Client: The target is ribosome-binding factor A from Entomospira: MNTRRQQRLASTIEQTIMLAISQGEIKDPRVKSEIVITEIDLARDMSQVKVYVGSYLSKDELERAVEGLNSASGLMRSILGRVLQTKQTPRPIFIMDERLKEGFYLGKKIVQANRAAGITEEDVKKAQAEGFGQE
The starting antibody Fv, numbered sequentially along each chain, is: VH: QVQLQESGAELVRPGASVKLSCKASGYTITDYAMNWVKQRPGQGLEWIGNIYYYRGYINYNQKFKDKATLTVDKSSNTAYIQLSSPTSEDSAVYYCTRADVLSEYWGQGTTLTVSA VL: DIQLTQSPALMSASPGEKVTMTCSASSSQYQPYWYQQKPRSSPKPWIYLTPFLTSGVPARFSGSGSGTSYSLTISSMEAEDAATYYCQQSRKRAYTFGGGTKLELK

Co-folded model of the target and the binder:
Amino acid sequence: MNTRRQQRLASTIEQTIMLAISQGEIKDPRVKSEIVITEIDLARDMSQVKVYVGSYLSKDELERAVEGLNSASGLMRSILGRVLQTKQTPRPIFIMDERLKEGFYLGKKIVQANRAAGITEEDVKKAQAEGFGQE
Amino acid sequence: QVQLQESGAELVRPGASVKLSCKASGYTITDYAMNWVKQRPGQGLEWIGNIYYYRGYINYNQKFKDKATLTVDKSSNTAYIQLSSPTSEDSAVYYCTRADVLSEYWGQGTTLTVSA
Amino acid sequence: DIQLTQSPALMSASPGEKVTMTCSASSSQYQPYWYQQKPRSSPKPWIYLTPFLTSGVPARFSGSGSGTSYSLTISSMEAEDAATYYCQQSRKRAYTFGGGTKLELK
Repeated sequence: MNTRRQQRLASTIEQTIMLAISQGEIKDPRVKSEIVITEIDLARDMSQVKVYVGSYLSKDELERAVEGLNSASGLMRSILGRVLQTKQTPRPIFIMDERLKEGFYLGKKIVQANRAAGITEEDVKKAQAEGFGQE
Repeated sequence: QVQLQESGAELVRPGASVKLSCKASGYTITDYAMNWVKQRPGQGLEWIGNIYYYRGYINYNQKFKDKATLTVDKSSNTAYIQLSSPTSEDSAVYYCTRADVLSEYWGQGTTLTVSA
Repeated sequence: DIQLTQSPALMSASPGEKVTMTCSASSSQYQPYWYQQKPRSSPKPWIYLTPFLTSGVPARFSGSGSGTSYSLTISSMEAEDAATYYCQQSRKRAYTFGGGTKLELK
């Protein structure tokens, strides 16, 4: 797989995962829609994809969200399998971005990810104020 | 097999409130957001809003916030759209569609005619 | 607020012709979805997260694009392809549809 194709696949994986989270397909209540992907590391052999996540949530809330995402890894792999149309579907592994809370860097990645998803800074502020996971 | 079955065509007088239904089968309706989409004759698609029972949210397109009320009945696995004070501008086909990554499931549409 | 502009609004093609229609967004977006709609029918999912074809869509269809500009292409027009095509993008769970491109058989 050449570098250009691998980059396009990683972008598709990122957008698929973000859309599944934002649309509520992941039922685990620890998984909040404020989560953003800060980095994708797709294995060249397509065996796995490391998905680094950040958020405006507290460190404890983000850690719980990562646990929820990994608990739903099988569902997420199934969604990826329907989207990617490749011979092998990578297994997603969700990792808390430990460079987190370096506000400038994380803020820049969140703004970039939100812009790609059409999410504005105003939208993020509203979501933080409204809360998610209500019954 | 996921299917969305909408109610039959409706003819109403102006001002007489109307409630259209979308019955889900093959999944539990409360587990996904349900979108509603309007299409007037010869016109494009307009998003009205969505409702997600599990997460407890309802979002409306600003254009429809005073026109449409979205609800879900868990016991009948059915989503509803109620239109207040219908006018001829509300005559349209109304679709329900389940929010998911593939966007595969659409109802067949319900034609609403508001008589002059 | 994302606005999606499709062009052309109306086009015709003879059997065998290559067809290209576009969808432009007012800002960066997810890769758009595309729907095919024939008269008196509900919209049918056609392309998801451009460029991926929905199951059962003929291989003559393709999607492409990046950033704010995307397109749907039919490599060789067939009579059954005459329909209206809509692009769609979601933001904060809200959907935005383009105005549609009506494709007629010449």

Consultant: All structures and effects on binding here are computed rather than measured, and may be mistaken.

Client: What does VH V101A, in CDR-H3, do?

Consultant: The starting design cannot be placed reliably on the target, so V101 has no assignable partners. The variant ranks lower. Its placement is also uncertain, leaving no contacts to explain why.

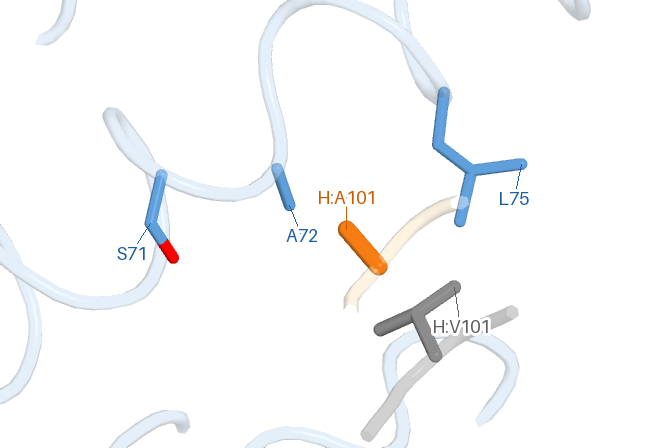
VH V101A near target S71, A72 and L75, with the old binder overlaid on the new pose, the old side chain gray, the new orange and target residues blue. Only one of the repeated predictions is pictured each time, with dashes for its possible hydrogen bonds; the text counts only contacts that most of the models share.

Client: And VH Y52R in CDR-H2 with VL R91S in CDR-L3?

Consultant: Neither old residue has dependable contacts. This pair ranks lower, so the start remains the parent. The docking is still unresolved, and neither change can be singled out.

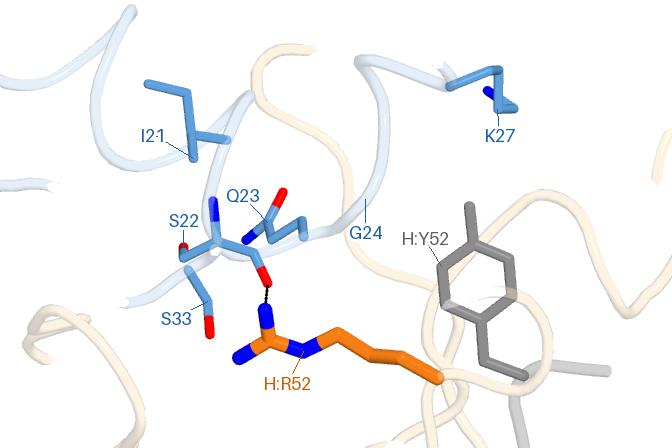
VH Y52R with target I21 to G24, K27 and S33.

Client: What about VL K92G, in CDR-L3?

Consultant: K92 likewise has no known partner. The variant ranks higher and becomes the parent. A credible pose appears, with G92 grazing target S22, A117 and G118. Removing a long, charged side chain may let the loop approach the target.

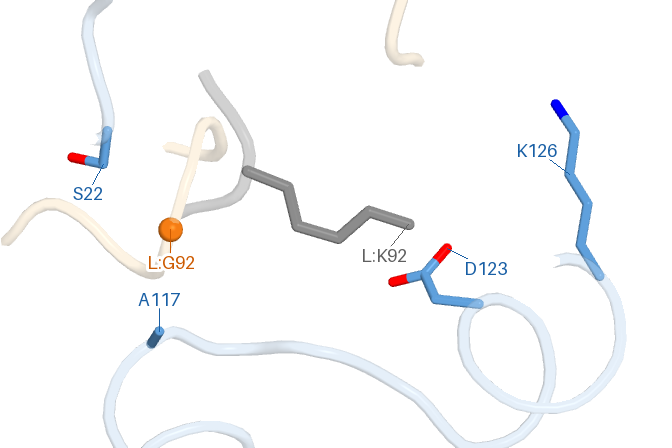
VL K92G with target S22, A117, D123 and K126.

Client: Suppose CDR-H3 takes VH D100T and L102I?

Consultant: D100 brushes target Q23 and E25, while L102 rests against R82 and V83. The ranking is about level, and the parent stays. T100 leans on E25 and I102 keeps leucine's partners. The pose shifts, trading hydrogen bonds to the target backbone at G24 and K27 for others at Q23 and D28, which may even out.

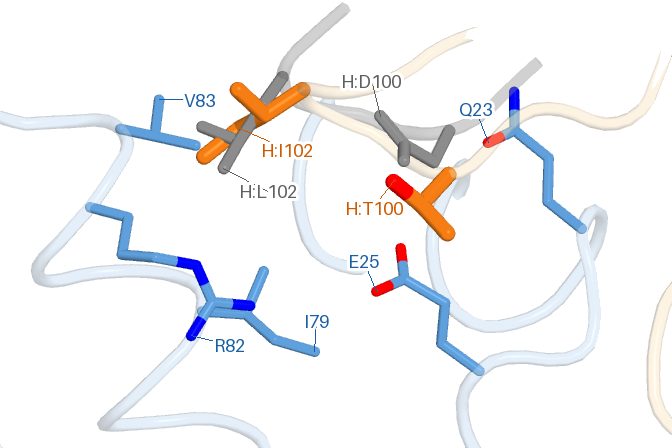
VH D100T and L102I with target Q23, E25, R82 and V83.

Client: How about VH A33M in CDR-H1 with VL S90V in CDR-L3?

Consultant: A33 has no lasting contact, and S90 only skims target L19 and Q23. Together the changes rank higher, and both carry forward. M33 lies against Q23, V90 meets L19, and VH R55 gains a hydrogen bond to the target's D28 backbone. Larger nonpolar side chains probably fit this helix more snugly, though the credit cannot be divided.

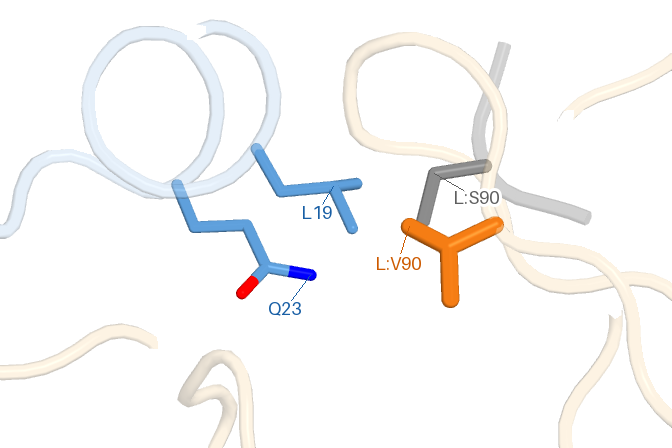
VL S90V with target L19 and Q23.

Client: What follows from VH Y54H and Y57K, in CDR-H2?

Consultant: Y54 lies along target K27 and hydrogen-bonds to its backbone; Y57 hydrogen-bonds to S33. The variant ranks about the same and is set aside. H54 hardly reaches K27, while K57 keeps the S33 bond and adds a salt bridge to E34. Gain and loss may cancel.

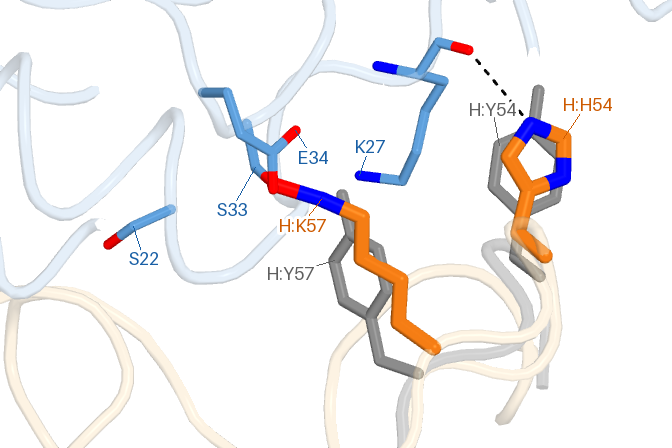
VH Y54H and Y57K with target K27, S33 and E34.

Client: And VH Y52S with V101I?

Consultant: Y52 touches target G24 and hydrogen-bonds to its backbone. V101 nestles against L19, A20 and I79, with a backbone hydrogen bond to E25. The ranking hardly moves, so the parent stands. S52 loses contact, and I101 sits against T16 and A20. New hydrogen bonds elsewhere, to target S11, S22 and Q23, may compensate.

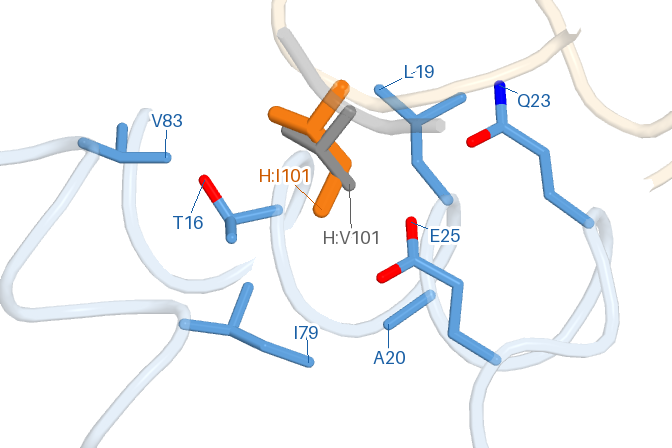
VH V101I with target T16, L19, A20 and I79.

Client: What of VH Y32R in CDR-H1 with A99P in CDR-H3?

Consultant: Y32 makes only glancing contact with target E25, and A99 rests on Q23. This variant ranks higher and is the new parent. R32 lies along G24 and E25, forms a salt bridge with E25 and hydrogen-bonds to the Q23 backbone. P99 stays on Q23, and VH M33 gains a backbone bond there, although VH V101 loses its bond to E25. Arginine plausibly suits the acidic loop and proline may stiffen CDR-H3, but neither is tested alone.

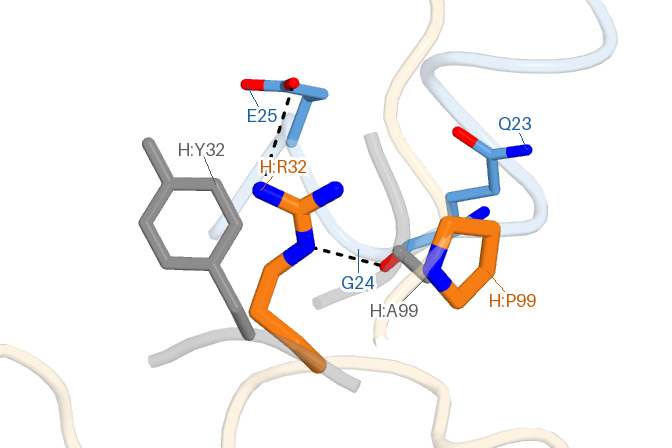
VH Y32R and A99P with target Q23, G24 and E25.

Client: How does VL R91Y fare?

Consultant: R91 leans on target A116. The variant ranks roughly level and is not kept. Y91 just grazes R115 and A116, while VL F52 picks up target L84, perhaps offsetting the looser fit.

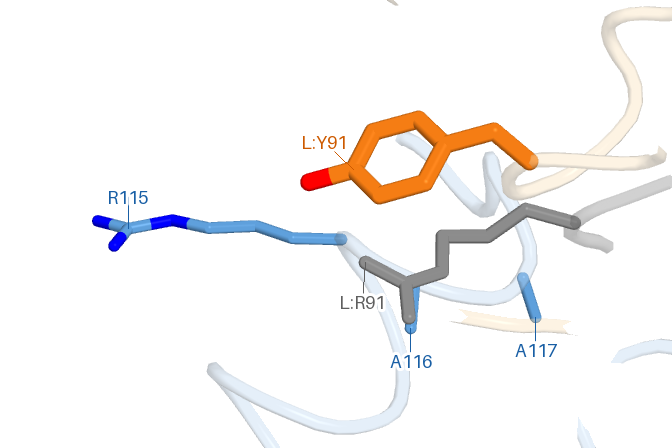
VL R91Y with target R115, A116 and A117.

Client: And VL G92A with Y95W, both in CDR-L3?

Consultant: G92 shares a backbone hydrogen bond with target A117, and Y95 hydrogen-bonds to Q23. The pair ranks far lower and is dropped. A92 keeps its bond, but W95 scarcely reaches Q23, and VH R32 loses both its Q23 bond and its E25 salt bridge. The bulky indole may unsettle that polar network, though the added methyl at 92 could contribute.

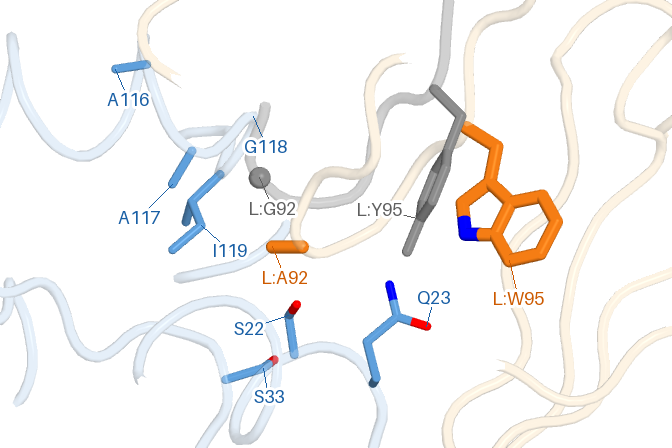
VL G92A and Y95W with target Q23 and A117.

Client: What about VH Y57R with VL F52I, in CDR-L2?

Consultant: Y57 touches target S33 and hydrogen-bonds to E34; F52 covers T12. The result ranks lower, leaving the parent in place. R57 forms a salt bridge with E34, but I52 meets V83 instead, and VL Q31 loses its hydrogen bonds to target T12 and Q15. A weakened hold on that helix may outweigh the new charge pair.

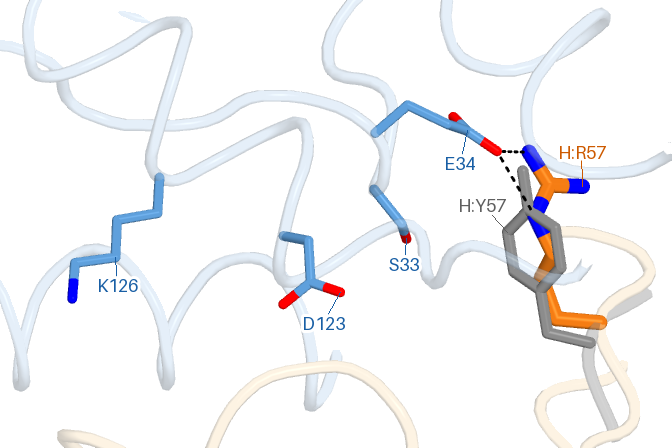
VH Y57R with target S33 and E34.

Client: Suppose VH L102I is paired with VL Y95R?

Consultant: L102 sits against target R82 and V83, and Y95 hydrogen-bonds to Q23. This combination ranks higher, and both changes join the parent. Each new residue keeps those contacts. Elsewhere, VH V101 regains target A20 and its E25 backbone bond, and VL L49 meets L19, while some hydrogen bonds disappear. Better seating on the helix may explain it. L102I earlier came with no gain, which hints at R95 without isolating it.

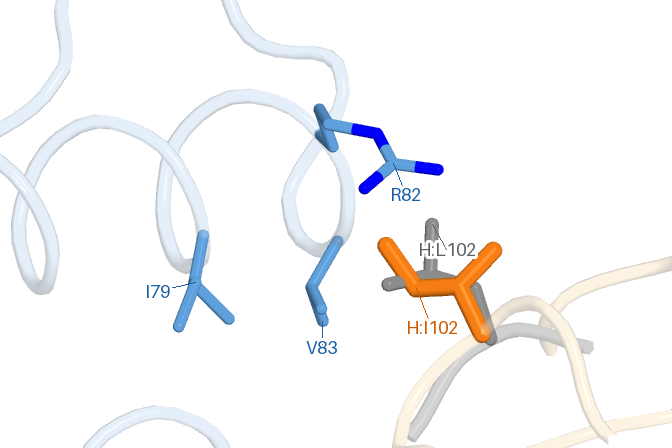
VH L102I with target I79, R82 and V83.

Client: What does VL R91I do?

Consultant: R91 still rests on target A116. Isoleucine ranks lower and is discarded. It makes no persistent contact, and VL L49 leaves target L19, despite new hydrogen bonds elsewhere. The short, branched side chain probably lacks arginine's reach.

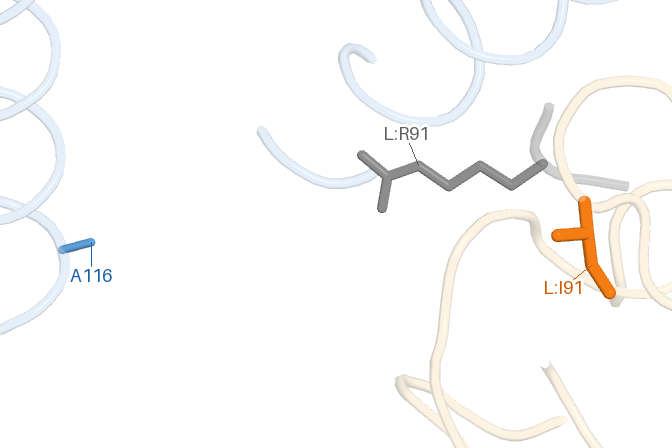
VL R91I with target A116.

Client: And VH Y52A with VL R91Y?

Consultant: Y52 lies against target G24, and R91 against A116. This variant ranks far lower, so the parent holds. A52 loses contact, Y91 only brushes R115 and A116, and VH R32 loses its bond to the target's Q23 backbone. VH Y54 takes over at G24, apparently without making up the loss.

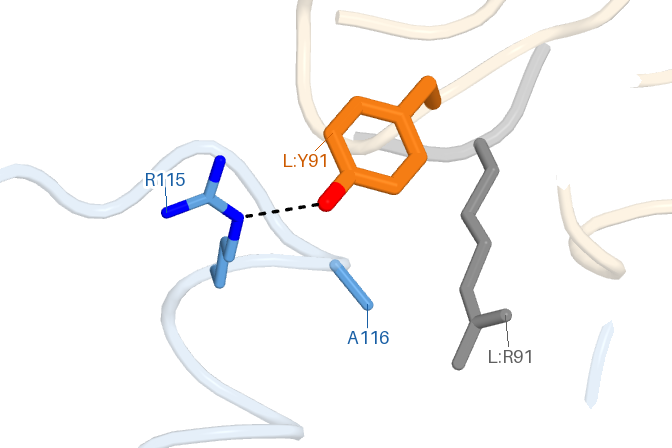
VL R91Y, in the paired variant, with target R115 and A116.

Client: What about VL R91Y alone on this parent?

Consultant: It again replaces the arginine touching target A116. It ranks lower and is not adopted. Y91 does reach A116, but VH V101 loses target A20 and E25, and VL L49 loses L19. Tyrosine may disturb seating that the earlier parent lacked. The steeper fall with VH Y52A suggests that Y52 matters here, although an earlier parent tolerated serine alongside V101I.

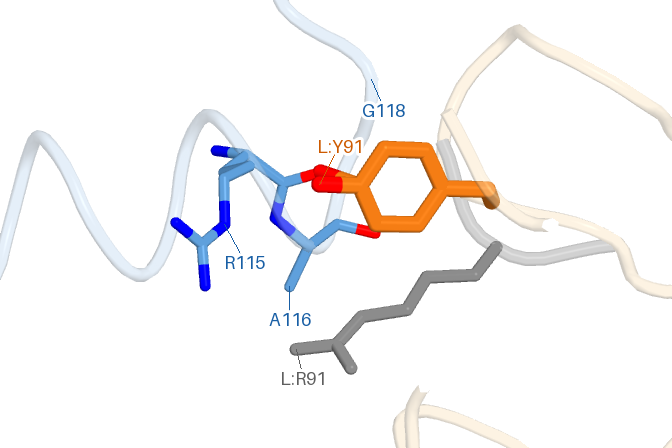
VL R91Y with target R115, A116 and G118.

Client: How about VH D100T with VL R93N, in CDR-L3?

Consultant: D100 sits near the like-charged target E25, and R93 skims A117 and I119. The pair ranks lower and is left out. T100 grazes Q23 and E25, and N93 grazes S22 and S33. VH R32 trades its Q23 bond for one to G24 and loses the E25 salt bridge, which may cost more than removing the repulsion gains.

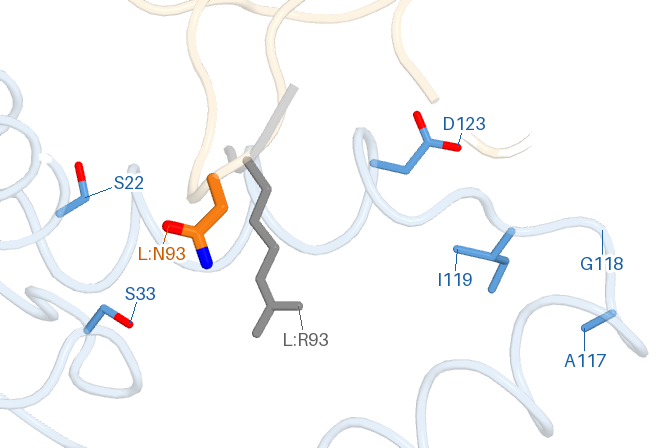
VL R93N with target S22, S33, A117 and I119.

Client: Which design comes out best overall?

Consultant: The one with VH Y32R, A33M, A99P and L102I, and VL S90V, K92G and Y95R. It ranks far higher than the start, with a confidently predicted interface: VH: QVQLQESGAELVRPGASVKLSCKASGYTITDRMMNWVKQRPGQGLEWIGNIYYYRGYINYNQKFKDKATLTVDKSSNTAYIQLSSPTSEDSAVYYCTRPDVISEYWGQGTTLTVSA VL: DIQLTQSPALMSASPGEKVTMTCSASSSQYQPYWYQQKPRSSPKPWIYLTPFLTSGVPARFSGSGSGTSYSLTISSMEAEDAATYYCQQVRGRARTFGGGTKLELK

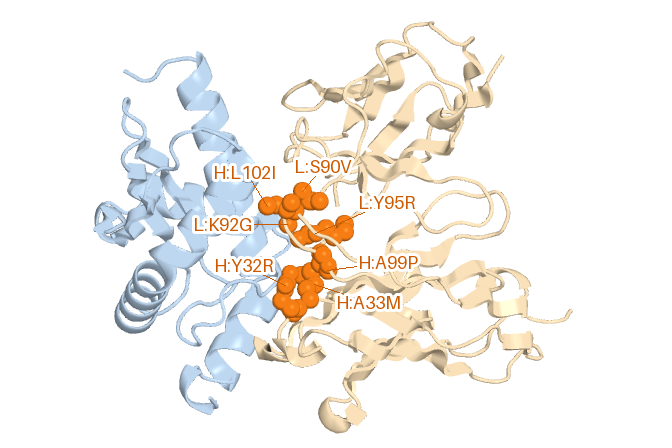
The final complex, target pale blue and binder pale orange, with changed side chains as orange spheres.

Client: What does this target want from a binder?

Consultant: The predictions favor nonpolar cover for the target helix around T16, L19 and A20, from VH V101 and VL Y33, L49 and V90. VL Q31 and F52 hold its T12 end, and aliphatic VH I102 meets target R82 and V83.

At target Q23 to E25, they favor close fit and polar partners: VH M33 and P99 against Q23, a hydrogen-bond donor such as arginine at VL 95, arginine at VH 32 for E25, and tyrosine at VH 52 over G24. Near target A116 and A117, they favor a long arginine at VL 91 and glycine at VL 92.

They argue against lysine at VL 92, isoleucine or tyrosine at VL 91 and, less certainly, tryptophan at VL 95 or alanine at VH 52. Variants adding a salt bridge to target E34 bring no net gain, and those that break VH R32's bond to the Q23 backbone all rank lower.